The target is the ribonuclease P protein component from Pseudomonadota.

Target sequence: MSNHFGRHKRLLSASDYRVVFSGASLRAGQNEFLLLARSNNCGHHRLGLAVAKKHVRHATQRNRIKRGAREAFRHLPDSEPGLDIIFLTRPGAAKTSNDVYTRDLPRQLQRLCSKAAVQADTPS

Starting nanobody, numbered sequentially: QVQLQESGGGLVQAGSSLRLACAATGSILDIIYMGWYRQAPGKQRGMVAIIYTAGFTEYADSVKGRFTISRDNAKNTVYLQMNSLKPEDTATYYCHAGVLVPVRGEFEVPDYWGQGTQVTVSS

Here is the predicted structure of the unmutated complex.
């Protein structure tokens, strides 16, 4: 159960999201999604989802995207610094293949962590 | 509820500049990005520029280097500075905001739209 996606790994309130949206110093992404992130003091990564209806019209597709994003995040190893990460859909999300969430998203999450480690050593 | 009011559209000659403004009022604390879309006759509405509250920006390839989006946080207003205007920039320009809304223990991002302002670029 070590990869459980529990409440402690989630951004739970509007305030949690607002802090990231206003203070994010890190980003990664591609046509289908954007990741915004800032370091936290929690000792682990946390995830928030923002799946826009204008990008993904059908609720079943939105739920599939949310599930894929959570799965990719569950497999992200802990690292320093811990990050608060928001996953947002972009217009390209409407034509998404499964490879986006099984291959690309894990790679982009790791890219965020790598950028965060560099930023912590040489703050901008 | 968020209300968006555009201003600054008009008729200009090619090569000219124009600045659009969009003021946001209402429940503005949960706006997470604002931006501009445009729609020419017979075309679908397309993204022009987006600014996130963290300051990151995105641009359509067709406007990179000519258009600049900026935000005045104190006034909750975004601006689109449009330089080196071309006839193909002729469109109705719509202000757009993404707003974070709680729904059943999660969050969604509904969109709010202005009524649009016409930009016409003559040759």
């Amino acid at each position: 159960m070590s990869n459980h996606f529990g409440r402690h790994k989630r951004l739970l309130s509007a305030s949690d999201y607002r802090v990231v949206f206003s203070g994010a110093s890190l980003r990664a992404g591609q046509n289908e999604f954007l990741l915004l992130a800032r370091s936290n003091n929690c000792g682990h990564h946390r995830l928030g989802l923002a799946v826009a209806k204008k990008h993904v019209r059908h609720a079943t597709q939105r739920n599939r995207i949310k599930r894929g994003a959570r799965e990719a995040f569950r497999h992200l190893p802990d690292s320093e610094p811990g990050l608060d990460i928001i996953f947002l859909t972009r217009p390209g999300a409407a034509k998404t293949s499964n490879d986006v969430y099984t291959r690309d998203l894990p790679r982009q999450l790791q890219r965020l962590c790598s950028k965060a480690a560099v930023q912590a050593d040489t703050p901008s | 509820q968020v209300q968006l009011q555009e201003s600054g559209g008009g008729l200009v000659q090619a090569g000219s500049s124009l600045r659009l403004a969009c003021a946001a009022t209402g429940s503005i604390l949960d706006i997470i990005y604002m931006g501009w879309y445009r729609q020419a006759p017979g075309k679908q509405r397309g993204m022009v520029a987006i600014i996130y509250t963290a300051g990151f920006t995105e641009y359509a390839d067709s406007v990179k280097g000519r258009f600049t989006i900026s935000r005045d946080n104190a006034k909750n207003t975004v601006y689109l500075q449009m330089n080196s205007l071309k006839p193909e920039d002729t469109a109705t320009y719509y202000c757009h905001a993404g707003v974070l809304v709680p729904v059943r223990g999660e969050f969604e991002v509904p969109d709010y739209w202005g009524q649009g302002t016409q930009v016409t670029v003559s040759s």

All structures and binding outcomes here are computed, and none comes from an experiment.

## Step 1: positions 56, 107 and 109

The changes are Phe56Trp + Phe107Trp + Val109Leu. Phe56 in CDR2 lies against target Ala24, Ser25, Arg27 and Leu36. In CDR3, Phe107 covers target Leu12, Ser13, Ala14 and Tyr17, and Val109 meets Ala50.

With these changes, the complex is predicted to be less stable. Trp107 and Leu109 gain backbone hydrogen bonds, but Trp56 loses target Ala24 and Leu36, and binder Asp111 loses its salt bridge to Lys54. The extra bulk may fit poorly, though no single change can be blamed.

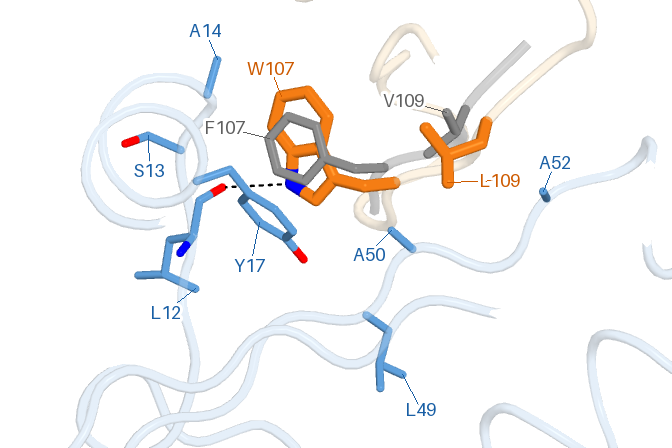
Phe107Trp and Val109Leu near target Tyr17 and Ala50, with old side chains gray, new ones orange and target residues blue. Dashes in these pictures mark polar contacts in a single prediction; some don't hold up in repeat predictions, and the text doesn't count them.

## Step 2: positions 29, 32 and 96

Next is Leu29Tyr + Ile32Met + His96Val. In CDR1, Leu29 grazes target Arg18 and Ile32 rests on Phe21, while His96 in CDR3 brushes Lys54.

The predicted outcome is essentially unchanged affinity. Tyr29 and Met32 both pack against Arg18, while Val96 has no lasting contact. The starting design remains the running best.

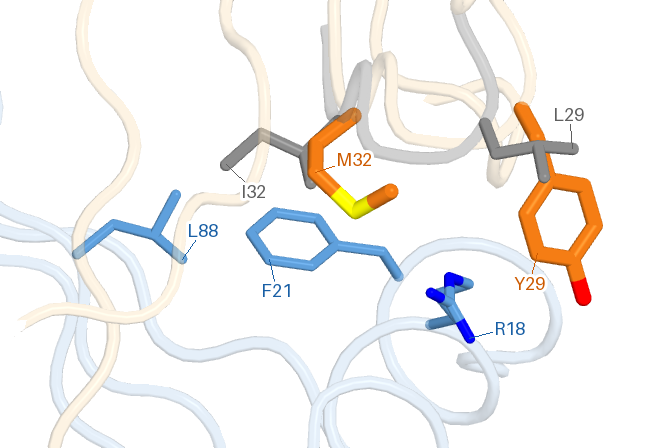
Ile32Met and Leu29Tyr beside target Arg18 and Phe21.

## Step 3: position 100

Leu100Ile alters a CDR3 residue that leans on target Tyr17.

Following this change, the modelled complex is about equally stable. Ile100 makes the same hydrophobic contact, and the change is not kept.

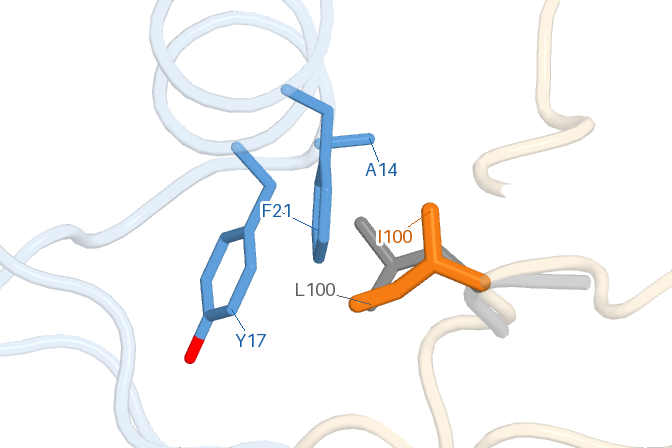
Leu100Ile with target Ala14, Tyr17 and Phe21.

## Step 4: positions 52, 53 and 107

In Tyr52Phe + Thr53Leu + Phe107Leu, the old CDR2 residues Tyr52 and Thr53 touch target Leu34 and Ser22, respectively. Phe107 covers the patch around Tyr17.

Assuming the binder takes all three, the complex is expected to be less stable. Phe52 and Leu53 add hydrophobic contacts, but Leu107 loses target Leu12 and Ala14, and binder Ala54 slips off Ala24. Those losses may outweigh the gains.

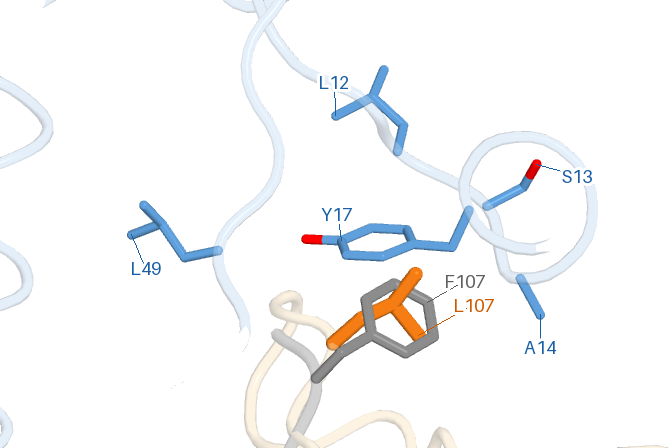
Phe107Leu with target Leu12, Ser13, Ala14 and Tyr17.

## Step 5: positions 53, 102 and 109

This step makes Thr53Lys + Pro102Lys + Val109Thr. Thr53 sits on target Ser22 and Val109 on Ala50, while Pro102 in CDR3 has no stable partner.

The prediction is a gain of affinity, making this the running best. Yet Lys53 only skims target Phe21 and Ser22, Lys102 skims Leu12, and Thr109 skims Ala50 through Ala52. These contacts don't explain the gain, and the three changes go forward together.

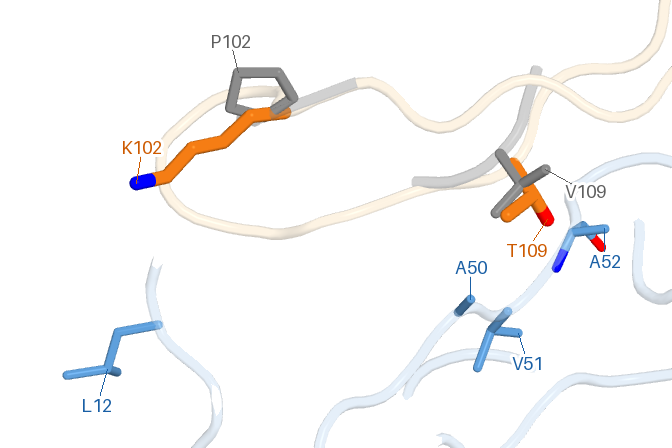
Val109Thr and Pro102Lys near target Leu12, Ala50, Val51 and Ala52.

## Step 6: position 32

Ile32Ala shortens the side chain resting on target Phe21.

After this change, predicted stability is about the same. Ala32 still reaches Phe21, suggesting that little bulk is needed. Ile32 stays.

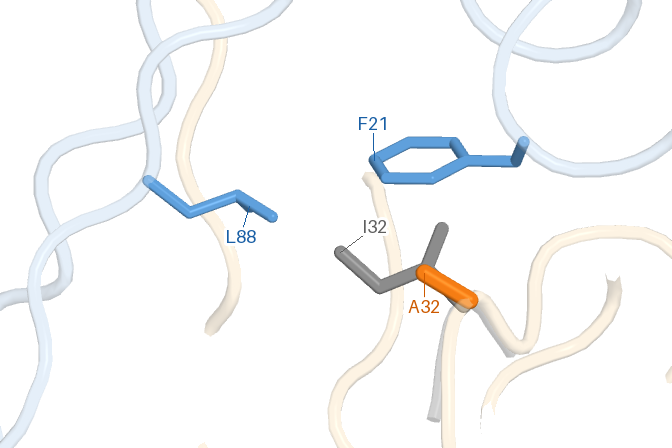
Ile32Ala with target Phe21 and Leu88.

## Step 7: position 100

Leu100Ile is now applied to a design in which Leu100 touches both target Tyr17 and Phe21.

With isoleucine here, the complex is predicted to be more stable, and it becomes the running best. Ile100 keeps both contacts, while binder Lys102, Glu108 and Thr109 gain backbone-mediated hydrogen bonds with target Leu12, Lys53 and Lys54, respectively. Branching closer to the backbone may help settle CDR3. Since step 3 shows no gain, the benefit apparently depends on the changes from step 5.

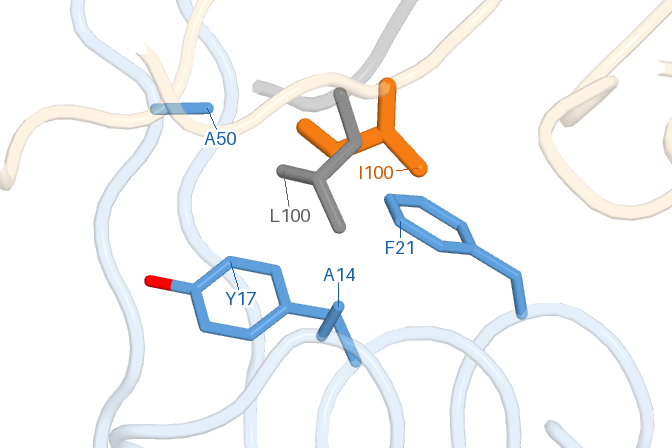
Leu100Ile among target Ala14, Tyr17, Phe21 and Ala50.

## Step 8: positions 32, 52 and 106

The changes are Ile32Leu + Tyr52Gly + Glu106Met. Ile32 touches target Phe21, Tyr52 touches Leu34, and Glu106 in CDR3 forms a salt bridge with Lys66.

The predicted outcome is a large loss of affinity. No reliable binding arrangement emerges, so the new contacts are unknown. Removing a ring and a charge could both hurt, but the effects cannot be separated here.

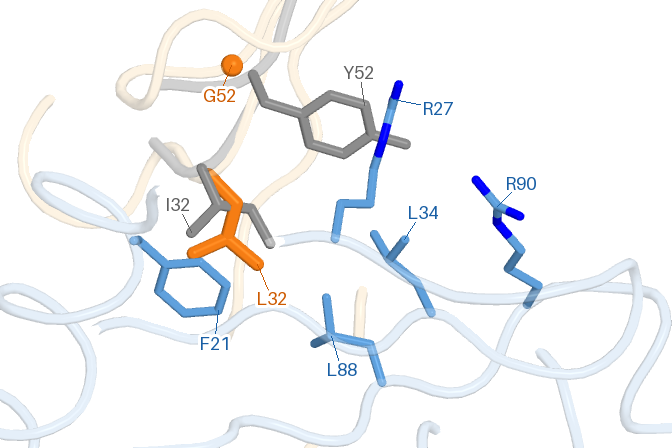
Ile32Leu and Tyr52Gly, overlaid on the earlier design's pose, near target Phe21, Leu34 and Leu88.

## Step 9: position 106

Glu106Asp shortens the acid paired with target Lys66.

Following this change, the computed complex is about as stable as before. Asp106 keeps the salt bridge, probably because lysine is flexible enough to meet either acid. Glu106 stays.

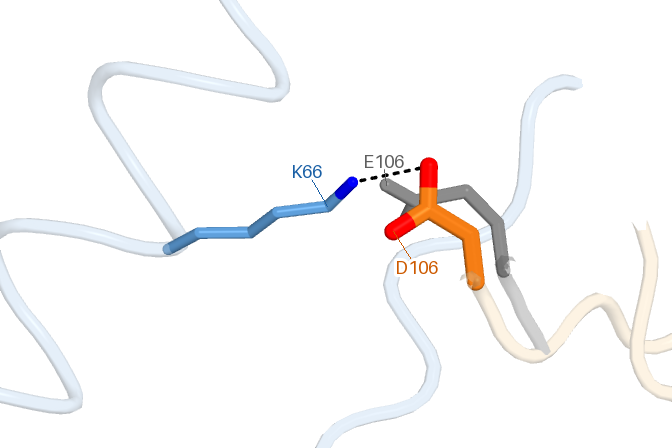
Glu106Asp with target Lys66.

## Step 10: position 56

Phe56Tyr adds a hydroxyl to the ring lying along target Ala24 through Arg27 and against Leu36.

Assuming this change, the complex is expected to be far less stable. Of those partners, Tyr56 keeps only Arg27 and Leu36. Binder Ile100 also loses Phe21, and Glu108 loses target Lys53. The site seems too snug for the hydroxyl, with the disturbance spreading to CDR3.

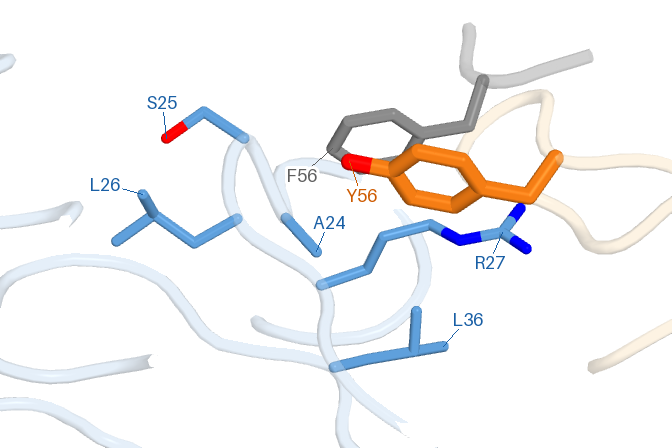
Phe56Tyr beside target Ala24 through Arg27 and Leu36.

## Step 11: position 53

Lys53His replaces the binder lysine that lightly touches target Phe21 and Ser22.

The prediction is a loss of affinity. His53 packs more closely on both residues, so the amount of contact doesn't account for the result. Lysine's flexibility or charge may suit this spot better.

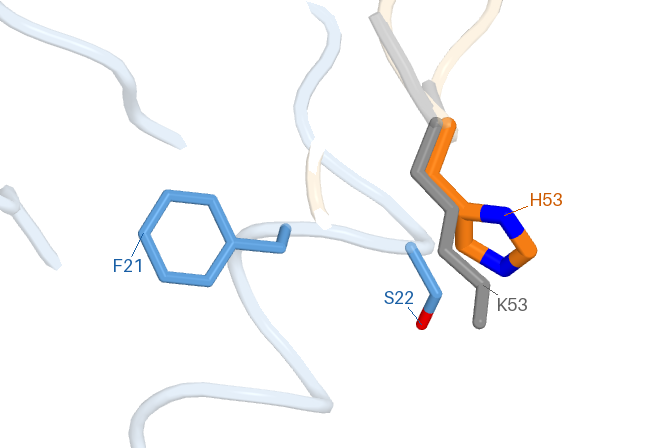
Lys53His with target Phe21 and Ser22.

## Step 12: position 52

Tyr52Trp enlarges the ring that meets target Leu34.

After this change, the modelled complex is more stable and becomes the running best. Trp52 spans target Phe21, Leu34, Leu36 and Leu88. The broad indole probably buries hydrophobic surface between helix and sheet that tyrosine leaves uncovered.

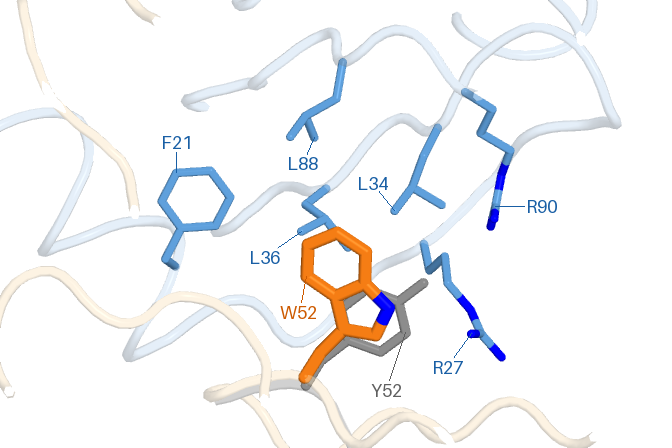
Tyr52Trp among target Phe21, Leu34, Leu36 and Leu88.

## Step 13: position 106

Glu106Asp is tried with Trp52 in place, where Glu106 still pairs with target Lys66.

With the shorter acid, predicted stability is again about the same. The salt bridge persists, so length seems unimportant. Glu106 is retained.

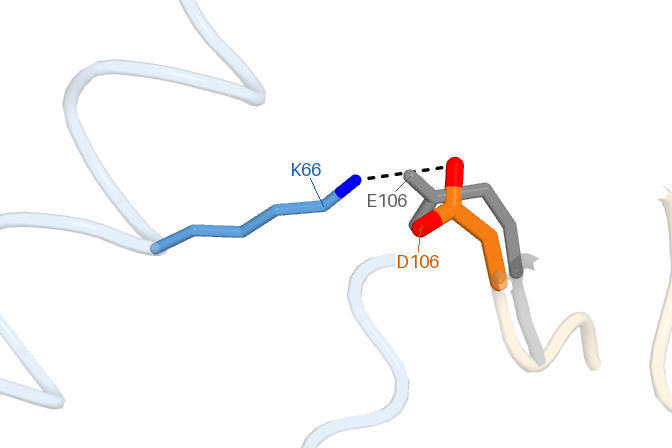
Glu106Asp opposite target Lys66.

## Step 14: position 54

Ala54Ser changes a CDR2 residue that packs on target Ala24 and makes a backbone-to-backbone hydrogen bond with Phe21.

The predicted outcome is little or no change in affinity. Ser54 keeps both interactions, as one might expect of another small residue. Ala54 stays.

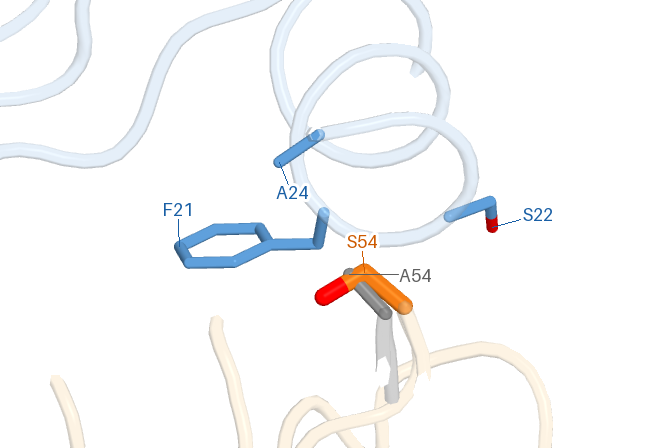
Ala54Ser with target Phe21, Ser22 and Ala24.

## Step 15: position 56

Phe56Arg puts a charge in place of the ring against target Ala24 through Arg27 and Leu36.

Following this change, the complex is predicted to be far less stable, and the binder cannot be placed with confidence. Arginine would presumably give up the ring's close fit and bring positive charge next to target Arg27.

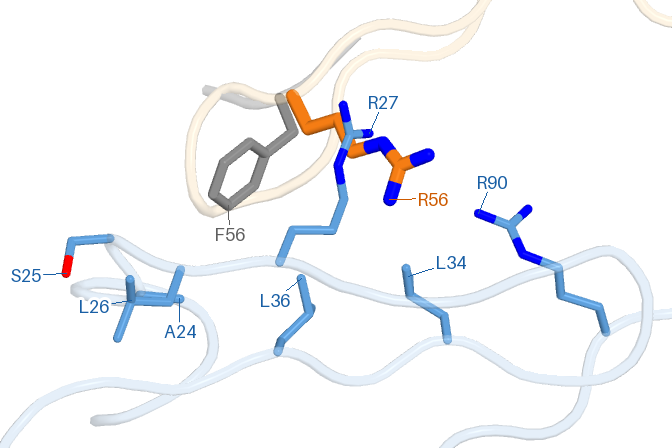
Phe56Arg, overlaid on the earlier design's pose, near target Ala24, Arg27 and Leu36.

## Step 16: position 30

Asp30Ser removes the CDR1 acid that forms a salt bridge with target Arg18.

With serine here, the complex is expected to be about as stable as before. Ser30 has no persistent contact, so the bridge appears dispensable, perhaps because water competes for both charges. Asp30 stays.

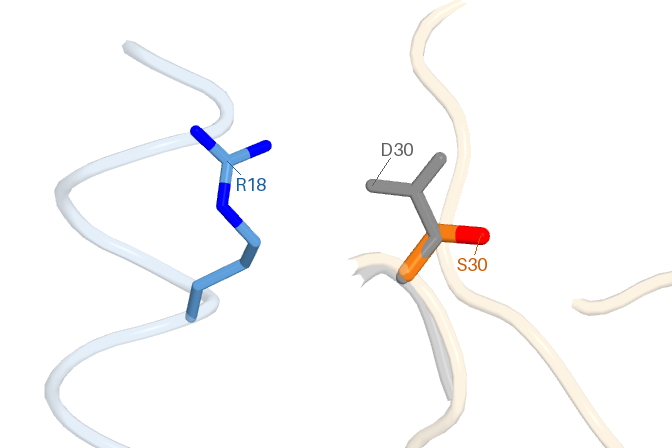
Asp30Ser with target Arg18.

## Step 17: position 32

Ile32Leu moves the branch point of the side chain on target Phe21.

The prediction is a large loss of affinity. Leu32 still touches Phe21, and binder Glu108 stops packing on target Lys53, which hardly explains so big a drop. Since alanine is tolerated, as is methionine in combination, leucine's particular shape may be the problem. This change alone could account for step 8.

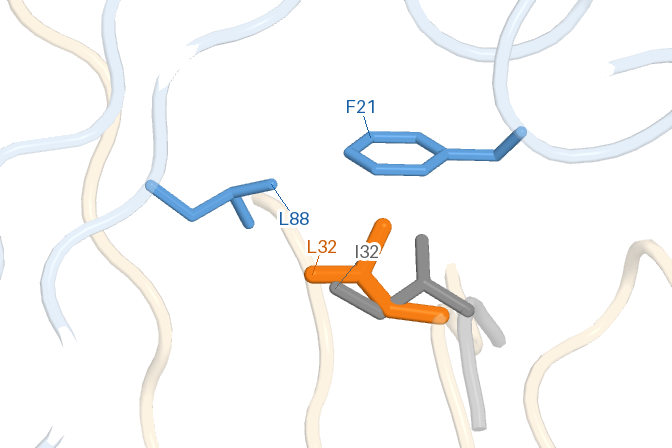
Ile32Leu beside target Phe21 and Leu88.

## The resulting design

The overall best comes from step 12 and carries Tyr52Trp + Thr53Lys + Leu100Ile + Pro102Lys + Val109Thr. It is predicted to bind far better than the start, with a confidently modelled interface.

Final sequence: QVQLQESGGGLVQAGSSLRLACAATGSILDIIYMGWYRQAPGKQRGMVAIIWKAGFTEYADSVKGRFTISRDNAKNTVYLQMNSLKPEDTATYYCHAGVIVKVRGEFETPDYWGQGTQVTVSS

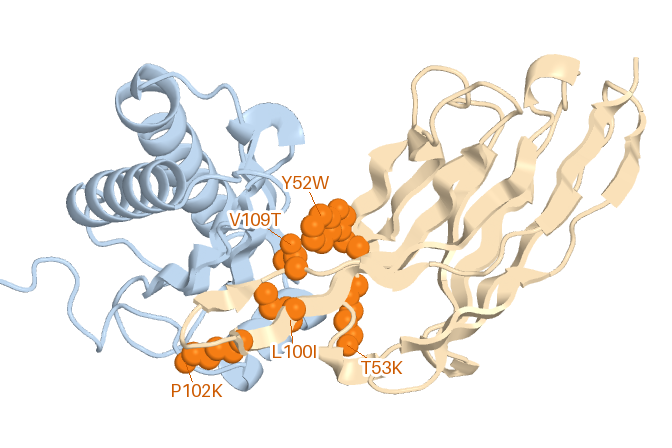
The final complex, with the target pale blue, the binder pale orange and the changed side chains as orange spheres.

## What this target wants

The predictions favor a well-fitted hydrophobic core. On the binder, that means tryptophan at 52 across target Phe21, Leu34, Leu36 and Leu88, phenylalanine at 56 along Ala24 through Arg27, and a small residue at 54. In CDR3, they favor isoleucine at 100 against Tyr17 and Phe21, provided Lys53, Lys102 and Thr109 are present. Phe107 covers the patch around Tyr17, though its replacements are only tried in combination.

Binder acids meet the target's basic residues: Glu58 with Arg90, Asp111 with Lys54, and either glutamate or aspartate at 106 with Lys66. The bridge from Asp30 to Arg18 looks optional.

The predictions argue against tyrosine or arginine at 56, leucine at 32 and histidine at 53. Extra contact alone is a poor guide to modelled affinity, so check whether a new side chain also leaves the neighboring loops in place.